The starting design is a nanobody that sits against a strand of a bacterial MaoC-like domain-containing protein, mainly through its CDR3 loop. Structures and outcomes alike are predictions from a modelled interface, not measurements.

Target: MARLLNESEMQQHIQNMEAGDRFITKSRVITKTDLELYAISTGDTHPMFLSEEQARDAGWKTQLVPGLLTFSIAVGLLIQSGFISDVKAFLGTDKVKFNSPVYPYDTIRVETEVLSKKQTKSGDWICSYKWIVRNQNDVAVAEGENT

Starting design: QVQLVESGGGLVQAGGSLRLSCAVSGRTSSDYFMGWFRQAPGKEREFVATILWAGDTALYADSVKGRFTISRDTAKNMVFLQMNSLKIEDTALYYCAVGDVGVLLNRVKPSDIDYWGQGTQVTVSS

Modelled complex:
Amino acid sequence: MARLLNESEMQQHIQNMEAGDRFITKSRVITKTDLELYAISTGDTHPMFLSEEQARDAGWKTQLVPGLLTFSIAVGLLIQSGFISDVKAFLGTDKVKFNSPVYPYDTIRVETEVLSKKQTKSGDWICSYKWIVRNQNDVAVAEGENT
Amino acid sequence: QVQLVESGGGLVQAGGSLRLSCAVSGRTSSDYFMGWFRQAPGKEREFVATILWAGDTALYADSVKGRFTISRDTAKNMVFLQMNSLKIEDTALYYCAVGDVGVLLNRVKPSDIDYWGQGTQVTVSS
């Protein structure tokens, strides 16, 4: 993964960003294995995520991908692309919405827009950006703002 | 391997319009962007516009916002640049380009481009 961009290129991406800059990641398929690993690792074993029958009884097409898993995978895409690979701390997220259902084997990508960049007295940068997760049909399935 | 062939350049009066076309042959990917660059004599190639192959997200250089529109037709494997309200400063050789996403799409550098077309000349006269 680090060999897609050398470390210098990844670090320069963050330092060279300005408000209004747009960055878009490669796509990733979400699988049932992702759901099962999420459920085991977090303890969020809600039947809608693990049982097709119970998800359908609740009105969904099949097992529902948890919104927080979609968000976590989105952060992973931003890291792998180099957009946020030089992060000391993830300070927060705001205005998170899950706009449409996500199902196993949907393909997602992340689109971002830099909102602000501010340097602290210690020389560290604080970067805020908005993000939109889009599926294979270009539907915005999740969105929010991170710092 | 991808090949790009531009067409639609020519001579046009200031204030006029021109539509550039780029025929794309070869294999494309949903993780590619398409774009247009231009190069005036004695200057470096500069970014004009980009569009995602997989969606409708289009981004423009500040100098052309509101005047130029990039679009694509995936069924015909074509990318277009509609240029309106042309200025003398828009005179340049215009290149179609393809590259991988994972870059700042509003400020794409020539080094981010995997494939270039041969260019089509646009000349704007007073």

Numbering is sequential along each chain, and all mutations are in the binder. In CDR3, G102 and L105 pair their backbones with target I24 and R22, while N106 and R107 engage target D21. CDR1's D31 hydrogen-bonds to target S27, and CDR2 rests on target R22 and I24. Each round mutates the template, the best design so far.

Round 1. What follows from L to I at position 104 and L to A at position 105? L104 lies against target M17, D21 and F23, and L105 against I24.

Prediction: The modelled interface deteriorates. No reliable pose emerges, so lost nonpolar contact is only a possible cause.

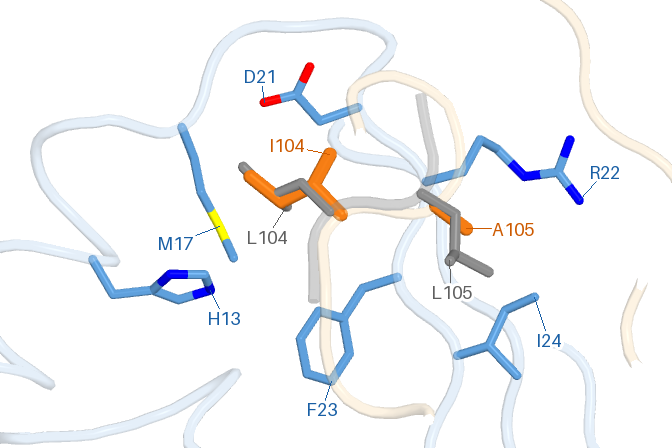
L to I at position 104 and L to A at position 105 appear with old side chains gray, new ones orange, and target M17, F23 and I24 blue. These views use one predicted model apiece and draw its polar contacts as dashes; the discussion ignores those that don't recur across predictions.

Round 2. What does G to A at position 102 do, where the backbone pairs with target I24?

Prediction: The variant scores below the template. Its placement is uncertain, leaving the cost of the added methyl unexplained.

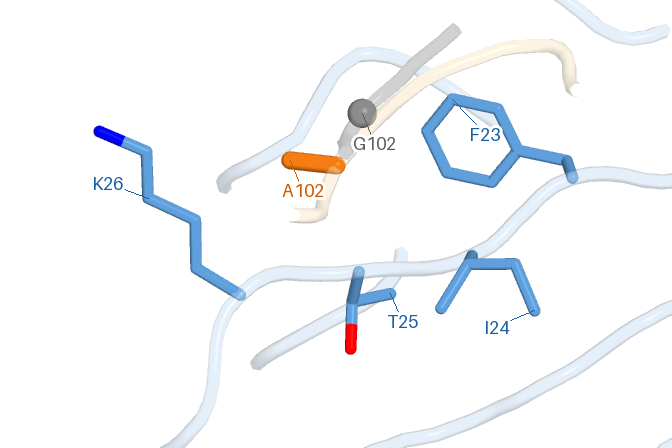
G to A at position 102 is shown with target I24 and T25.

Round 3. How do L to V at position 59 and L to D at position 104 fare? L59 touches target R22; L104 touches M17, D21 and F23.

Prediction: Predicted affinity falls. The new contacts are unresolved, but aspartate may repel target D21, and valine has less reach.

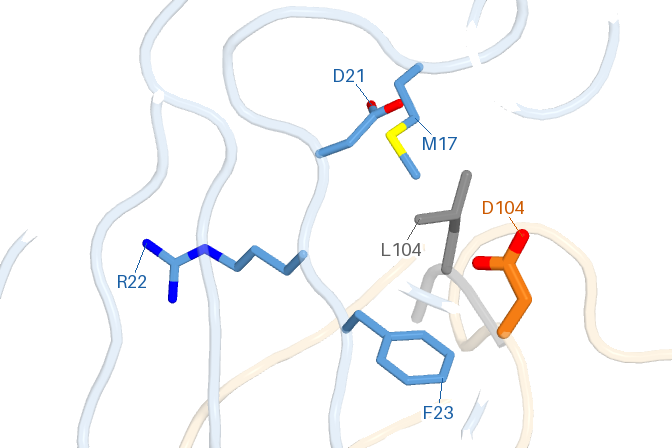
L to D at position 104 appears with target D21 and F23.

Round 4. N106 hydrogen-bonds to target D21 and the R22 backbone. What about N to R at position 106?

Prediction: This is predicted to weaken binding. No dependable pose results; arginine may be too long to reproduce those bonds, despite the nearby negative charge.

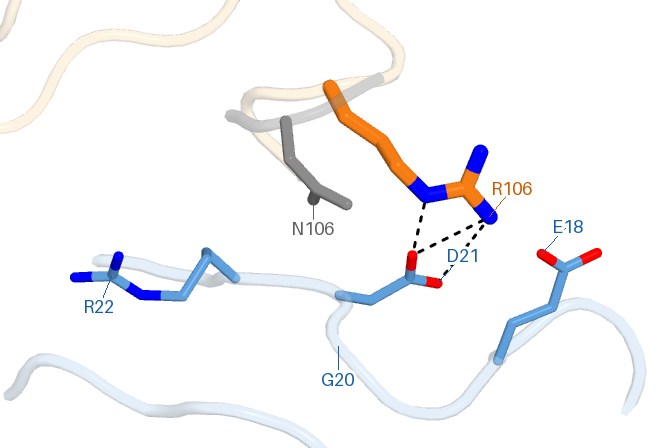
N to R at position 106 appears with target D21 and R22.

Round 5. What comes of A to G at position 54 and D to G at position 100? The originals graze target R109 and K26, respectively.

Prediction: The variant comes out about level, and the template stays. The pose is uncertain, but neither side chain seems to contribute much.

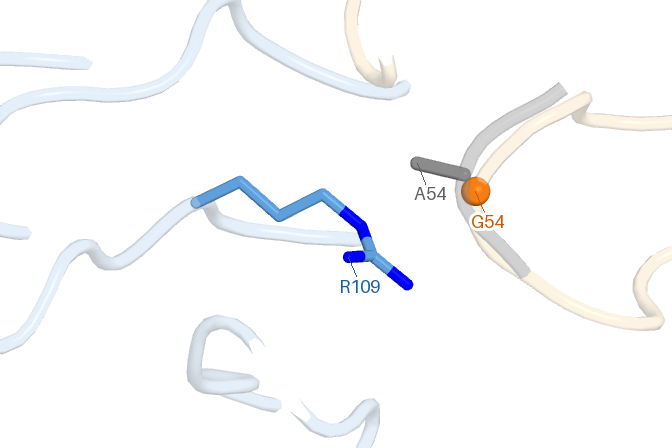
A to G at position 54 is shown with target R109.

Round 6. What about G to S at position 102 with R to N at position 107? G102 pairs with target I24; R107 bonds to the target's N16 backbone and forms a salt bridge with D21.

Prediction: The pair comes out behind in the prediction. Losing the positive charge could explain this, though no clear pose supports the inference.

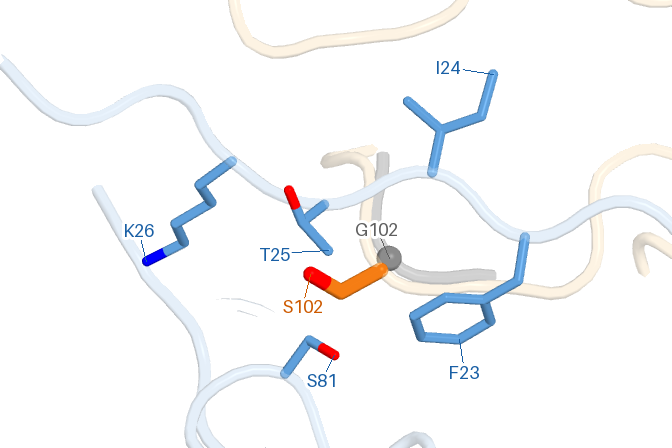
G to S at position 102 appears with target I24 and S81.

Round 7. How do L to W at position 59 and R to E at position 107 fare, replacing contacts with target R22, N16 and D21?

Prediction: Predicted affinity falls, with the geometry unresolved. Glutamate may repel target D21, or tryptophan may crowd R22.

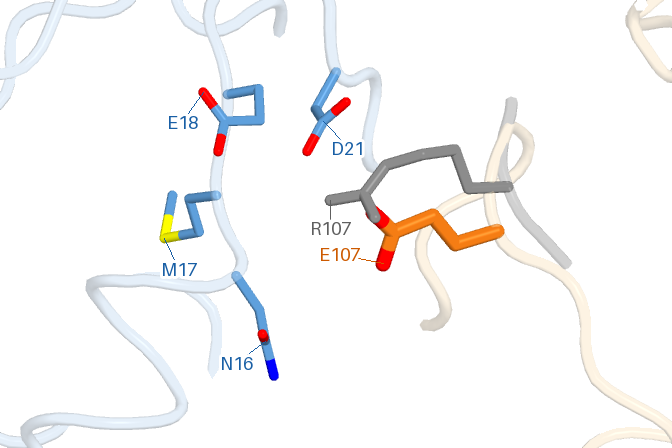
R to E at position 107 appears with target E18 and D21.

Round 8. V101 leans on target K26, and L105 on I24. What follows from V to A at position 101 and L to F at position 105?

Prediction: The design scores below the template and cannot be placed reliably. Alanine may give up contact, or the ring may fit poorly.

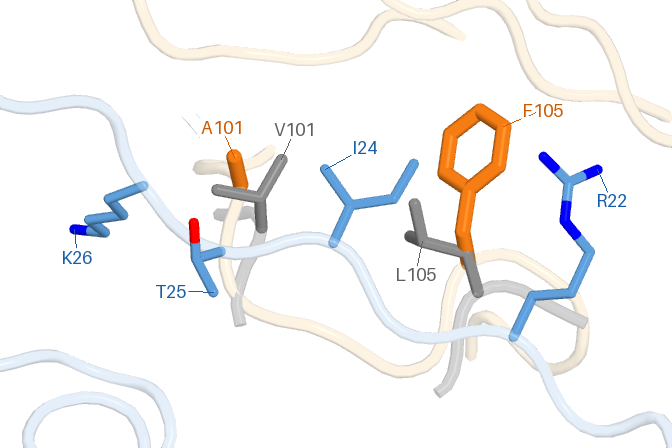
V to A at position 101 and L to F at position 105 appear with target I24 and K26.

Round 9. What about G to R at position 55 with L to H at position 104? G55 brushes target D138, while L104 covers M17, D21 and F23.

Prediction: The modelled interface deteriorates. Contacts are uncertain; histidine may be too polar here, but arginine could also be responsible.

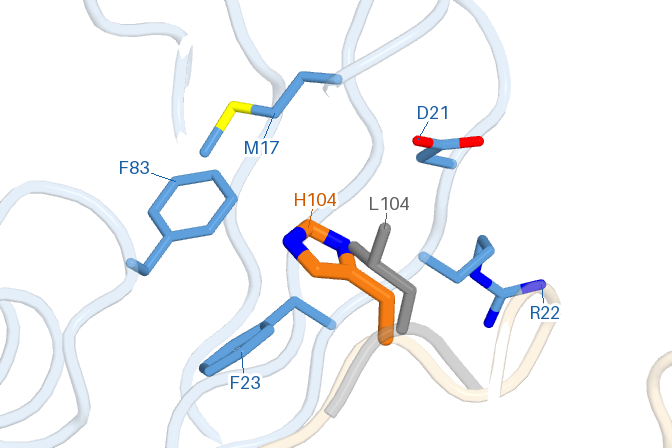
L to H at position 104 appears with target M17, F23 and F83.

Round 10. What do G to N at position 102 and R to K at position 107 bring? G102 bonds to target I24, and R107 to N16 and D21.

Prediction: Predicted affinity rises, and this becomes the template. N102 keeps the backbone pairing, touches target T25, K26 and S81, and hydrogen-bonds to the K26 backbone. K107 retains arginine's bonds and adds a salt bridge to target E18. Binder V101 and V103 gain contact with target I24, while L104 leaves D21. Either mutation's added polar contacts could account for the gain.

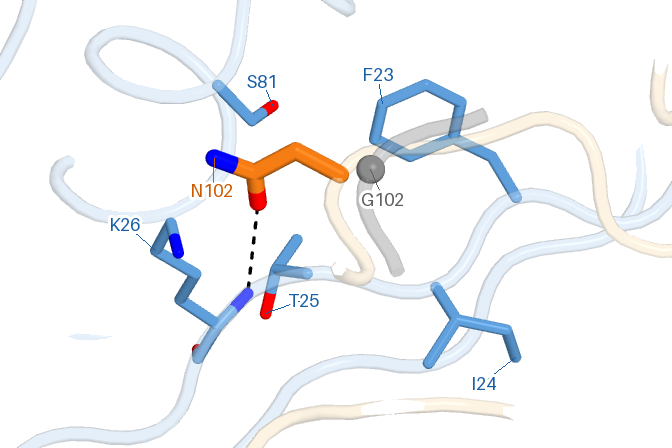
G to N at position 102 appears with target T25, K26 and S81.

Round 11. D56 sits near the like charge of target D138. What does D to H at position 56 do?

Prediction: Predicted affinity is essentially unchanged, so the template stays. Histidine removes the like charge and hydrogen-bonds to target D138, so the contacts do not explain the tie.

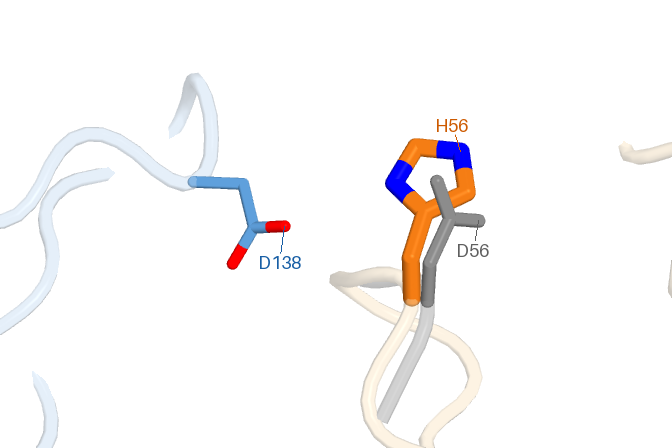
D to H at position 56 is shown with target D138.

Round 12. L104 now touches target M17 and F23. How does L to Y at position 104 fare?

Prediction: The modelled interface improves, and tyrosine is carried forward. It meets target D21, F23 and F83, suggesting that a broad ring suits this aromatic patch.

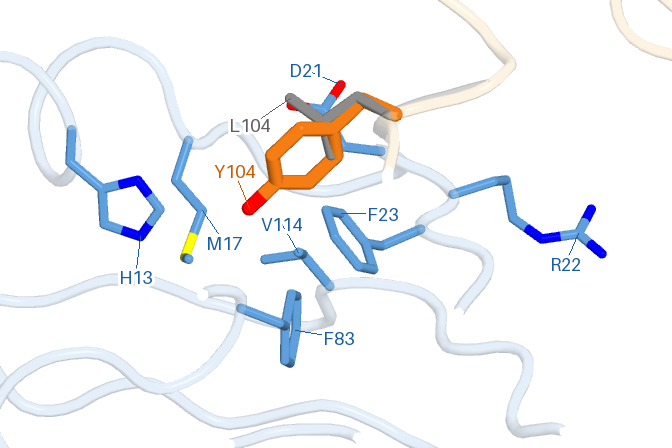
L to Y at position 104 appears with target D21, F23 and F83.

Round 13. What about N to G at position 102 with Y to R at position 104? N102 touches target T25, K26 and S81; Y104 touches D21, F23 and F83.

Prediction: The variant scores far below the template. It has no trustworthy pose, but plausibly sacrifices both asparagine's contacts and the aromatic packing.

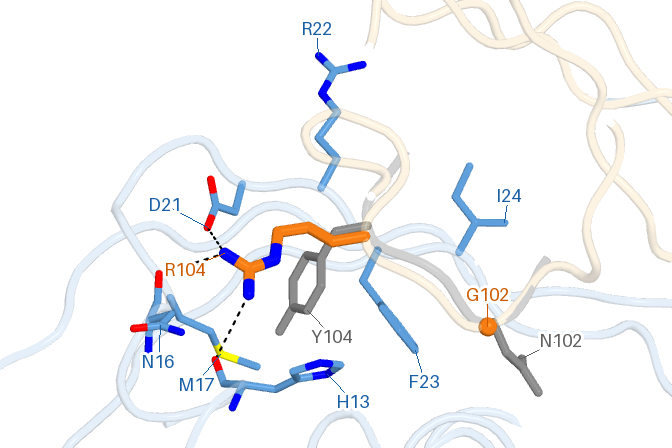
N to G at position 102 and Y to R at position 104 appear with target F23 and I24.

Round 14. What comes of L to F at position 52 and T to N at position 57? L52 rests on target I24 and R109, and T57 hydrogen-bonds to E111.

Prediction: Together they are predicted to weaken binding. F52 keeps the same neighbours, while N57 touches target I24 but lacks the E111 bond, a possible cause.

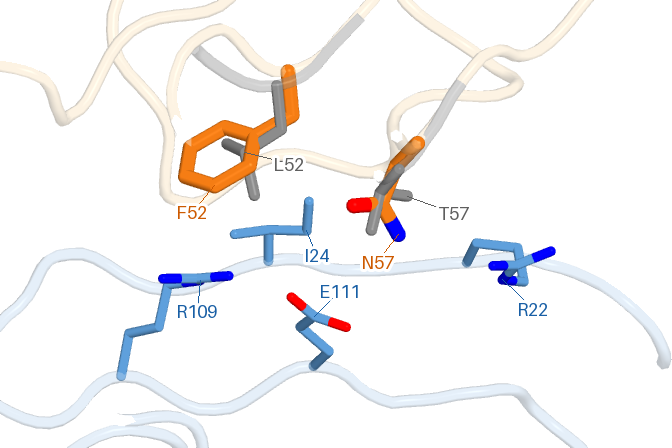
L to F at position 52 and T to N at position 57 appear with target I24, R109 and E111.

Round 15. How do D to H at position 56 and V to L at position 101 fare? D56 neighbours target D138, and V101 lies along I24, T25 and K26.

Prediction: The pair comes out ahead in the prediction and joins the template. H56 adds a hydrogen bond to target D138, and L101 keeps valine's partners. Binder D100 now reaches target K26, and Y104 reaches H13. Since histidine alone ties on an earlier template, a snugger fit from leucine is the likelier cause.

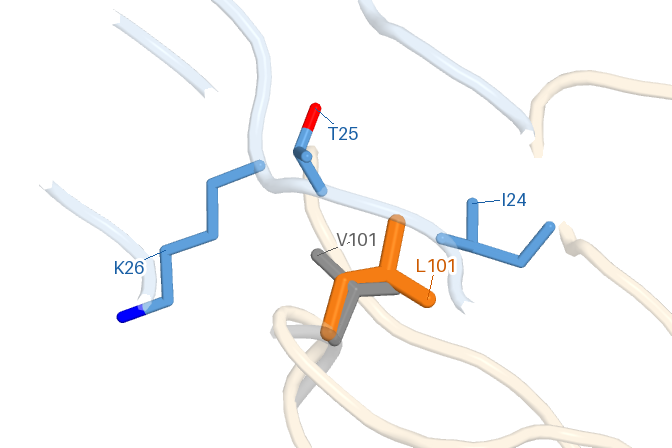
V to L at position 101 appears with target I24, T25 and K26.

Round 16. What follows from L to I at position 105 and D to N at position 114? L105 engages target R22 and I24; binder D114 has no steady target partner.

Prediction: Predicted affinity falls. I105 keeps the backbone bond and N114 stays unengaged, but binder D100 and Y104 lose target K26 and H13, respectively. Branching nearer the backbone may shift the loop.

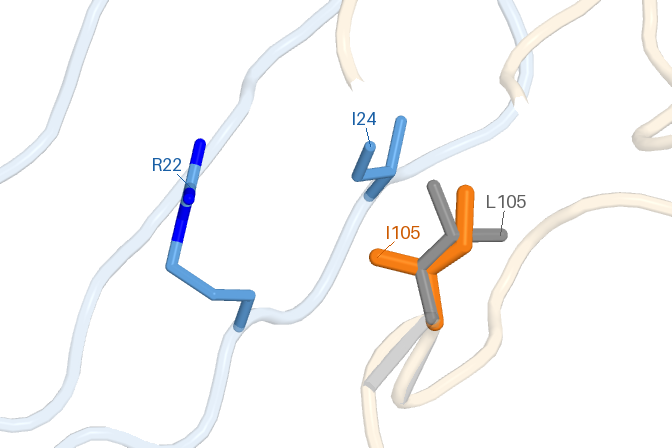
L to I at position 105 appears with target R22 and I24.

Round 17. What about L to V at position 101 with N to G at position 102? Both residues contact target I24, T25 and K26, and N102 also reaches S81.

Prediction: The modelled interface deteriorates sharply. V101 loses target I24, G102 keeps only its backbone pairing, and binder D100 and Y104 lose target K26 and H13. Both large drops involve removing N102, which suggests it matters, though neither isolates it.

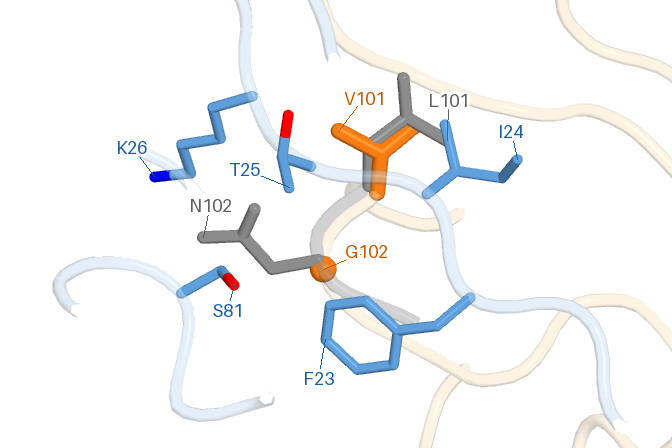
L to V at position 101 and N to G at position 102 appear with target I24, K26 and S81.

The best design comes from round 15 and carries H56, L101, N102, Y104 and K107. It scores far above the start, with moderate confidence in its predicted interface.

Final design: QVQLVESGGGLVQAGGSLRLSCAVSGRTSSDYFMGWFRQAPGKEREFVATILWAGHTALYADSVKGRFTISRDTAKNMVFLQMNSLKIEDTALYYCAVGDLNVYLNKVKPSDIDYWGQGTQVTVSS

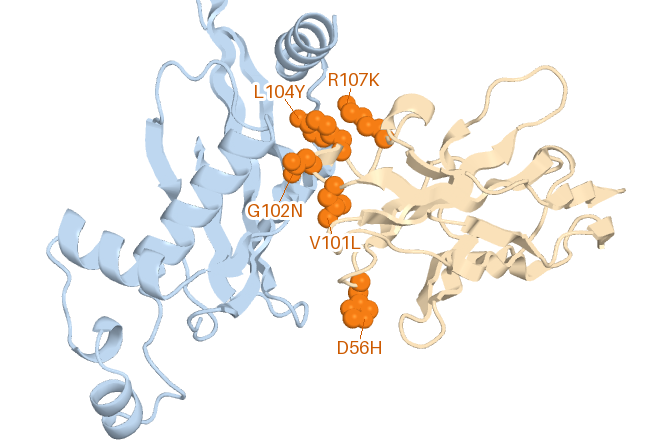
The final complex shows the target in pale blue, the binder in pale orange, and side chains that differ from the start as orange spheres.

The predictions favor a CDR3 whose backbone pairs with target I24 and R22 through positions 102, 103 and 105. The clearest side-chain preferences are tyrosine at 104, against target F23 and F83, and asparagine at 106, bonding to target D21. Paired mutations also support leucines at 101 and 105, asparagine at 102 beside target T25 and K26, and a positive charge at 107 near target D21. Outside CDR3, D31 and T57 supply hydrogen bonds to target S27 and E111.

The predictions disfavor alanine at 102 and arginine at 106. With less certainty, they also argue against returning 102 to glycine, placing a charge at 104, reshaping L105, or making 107 neutral or acidic.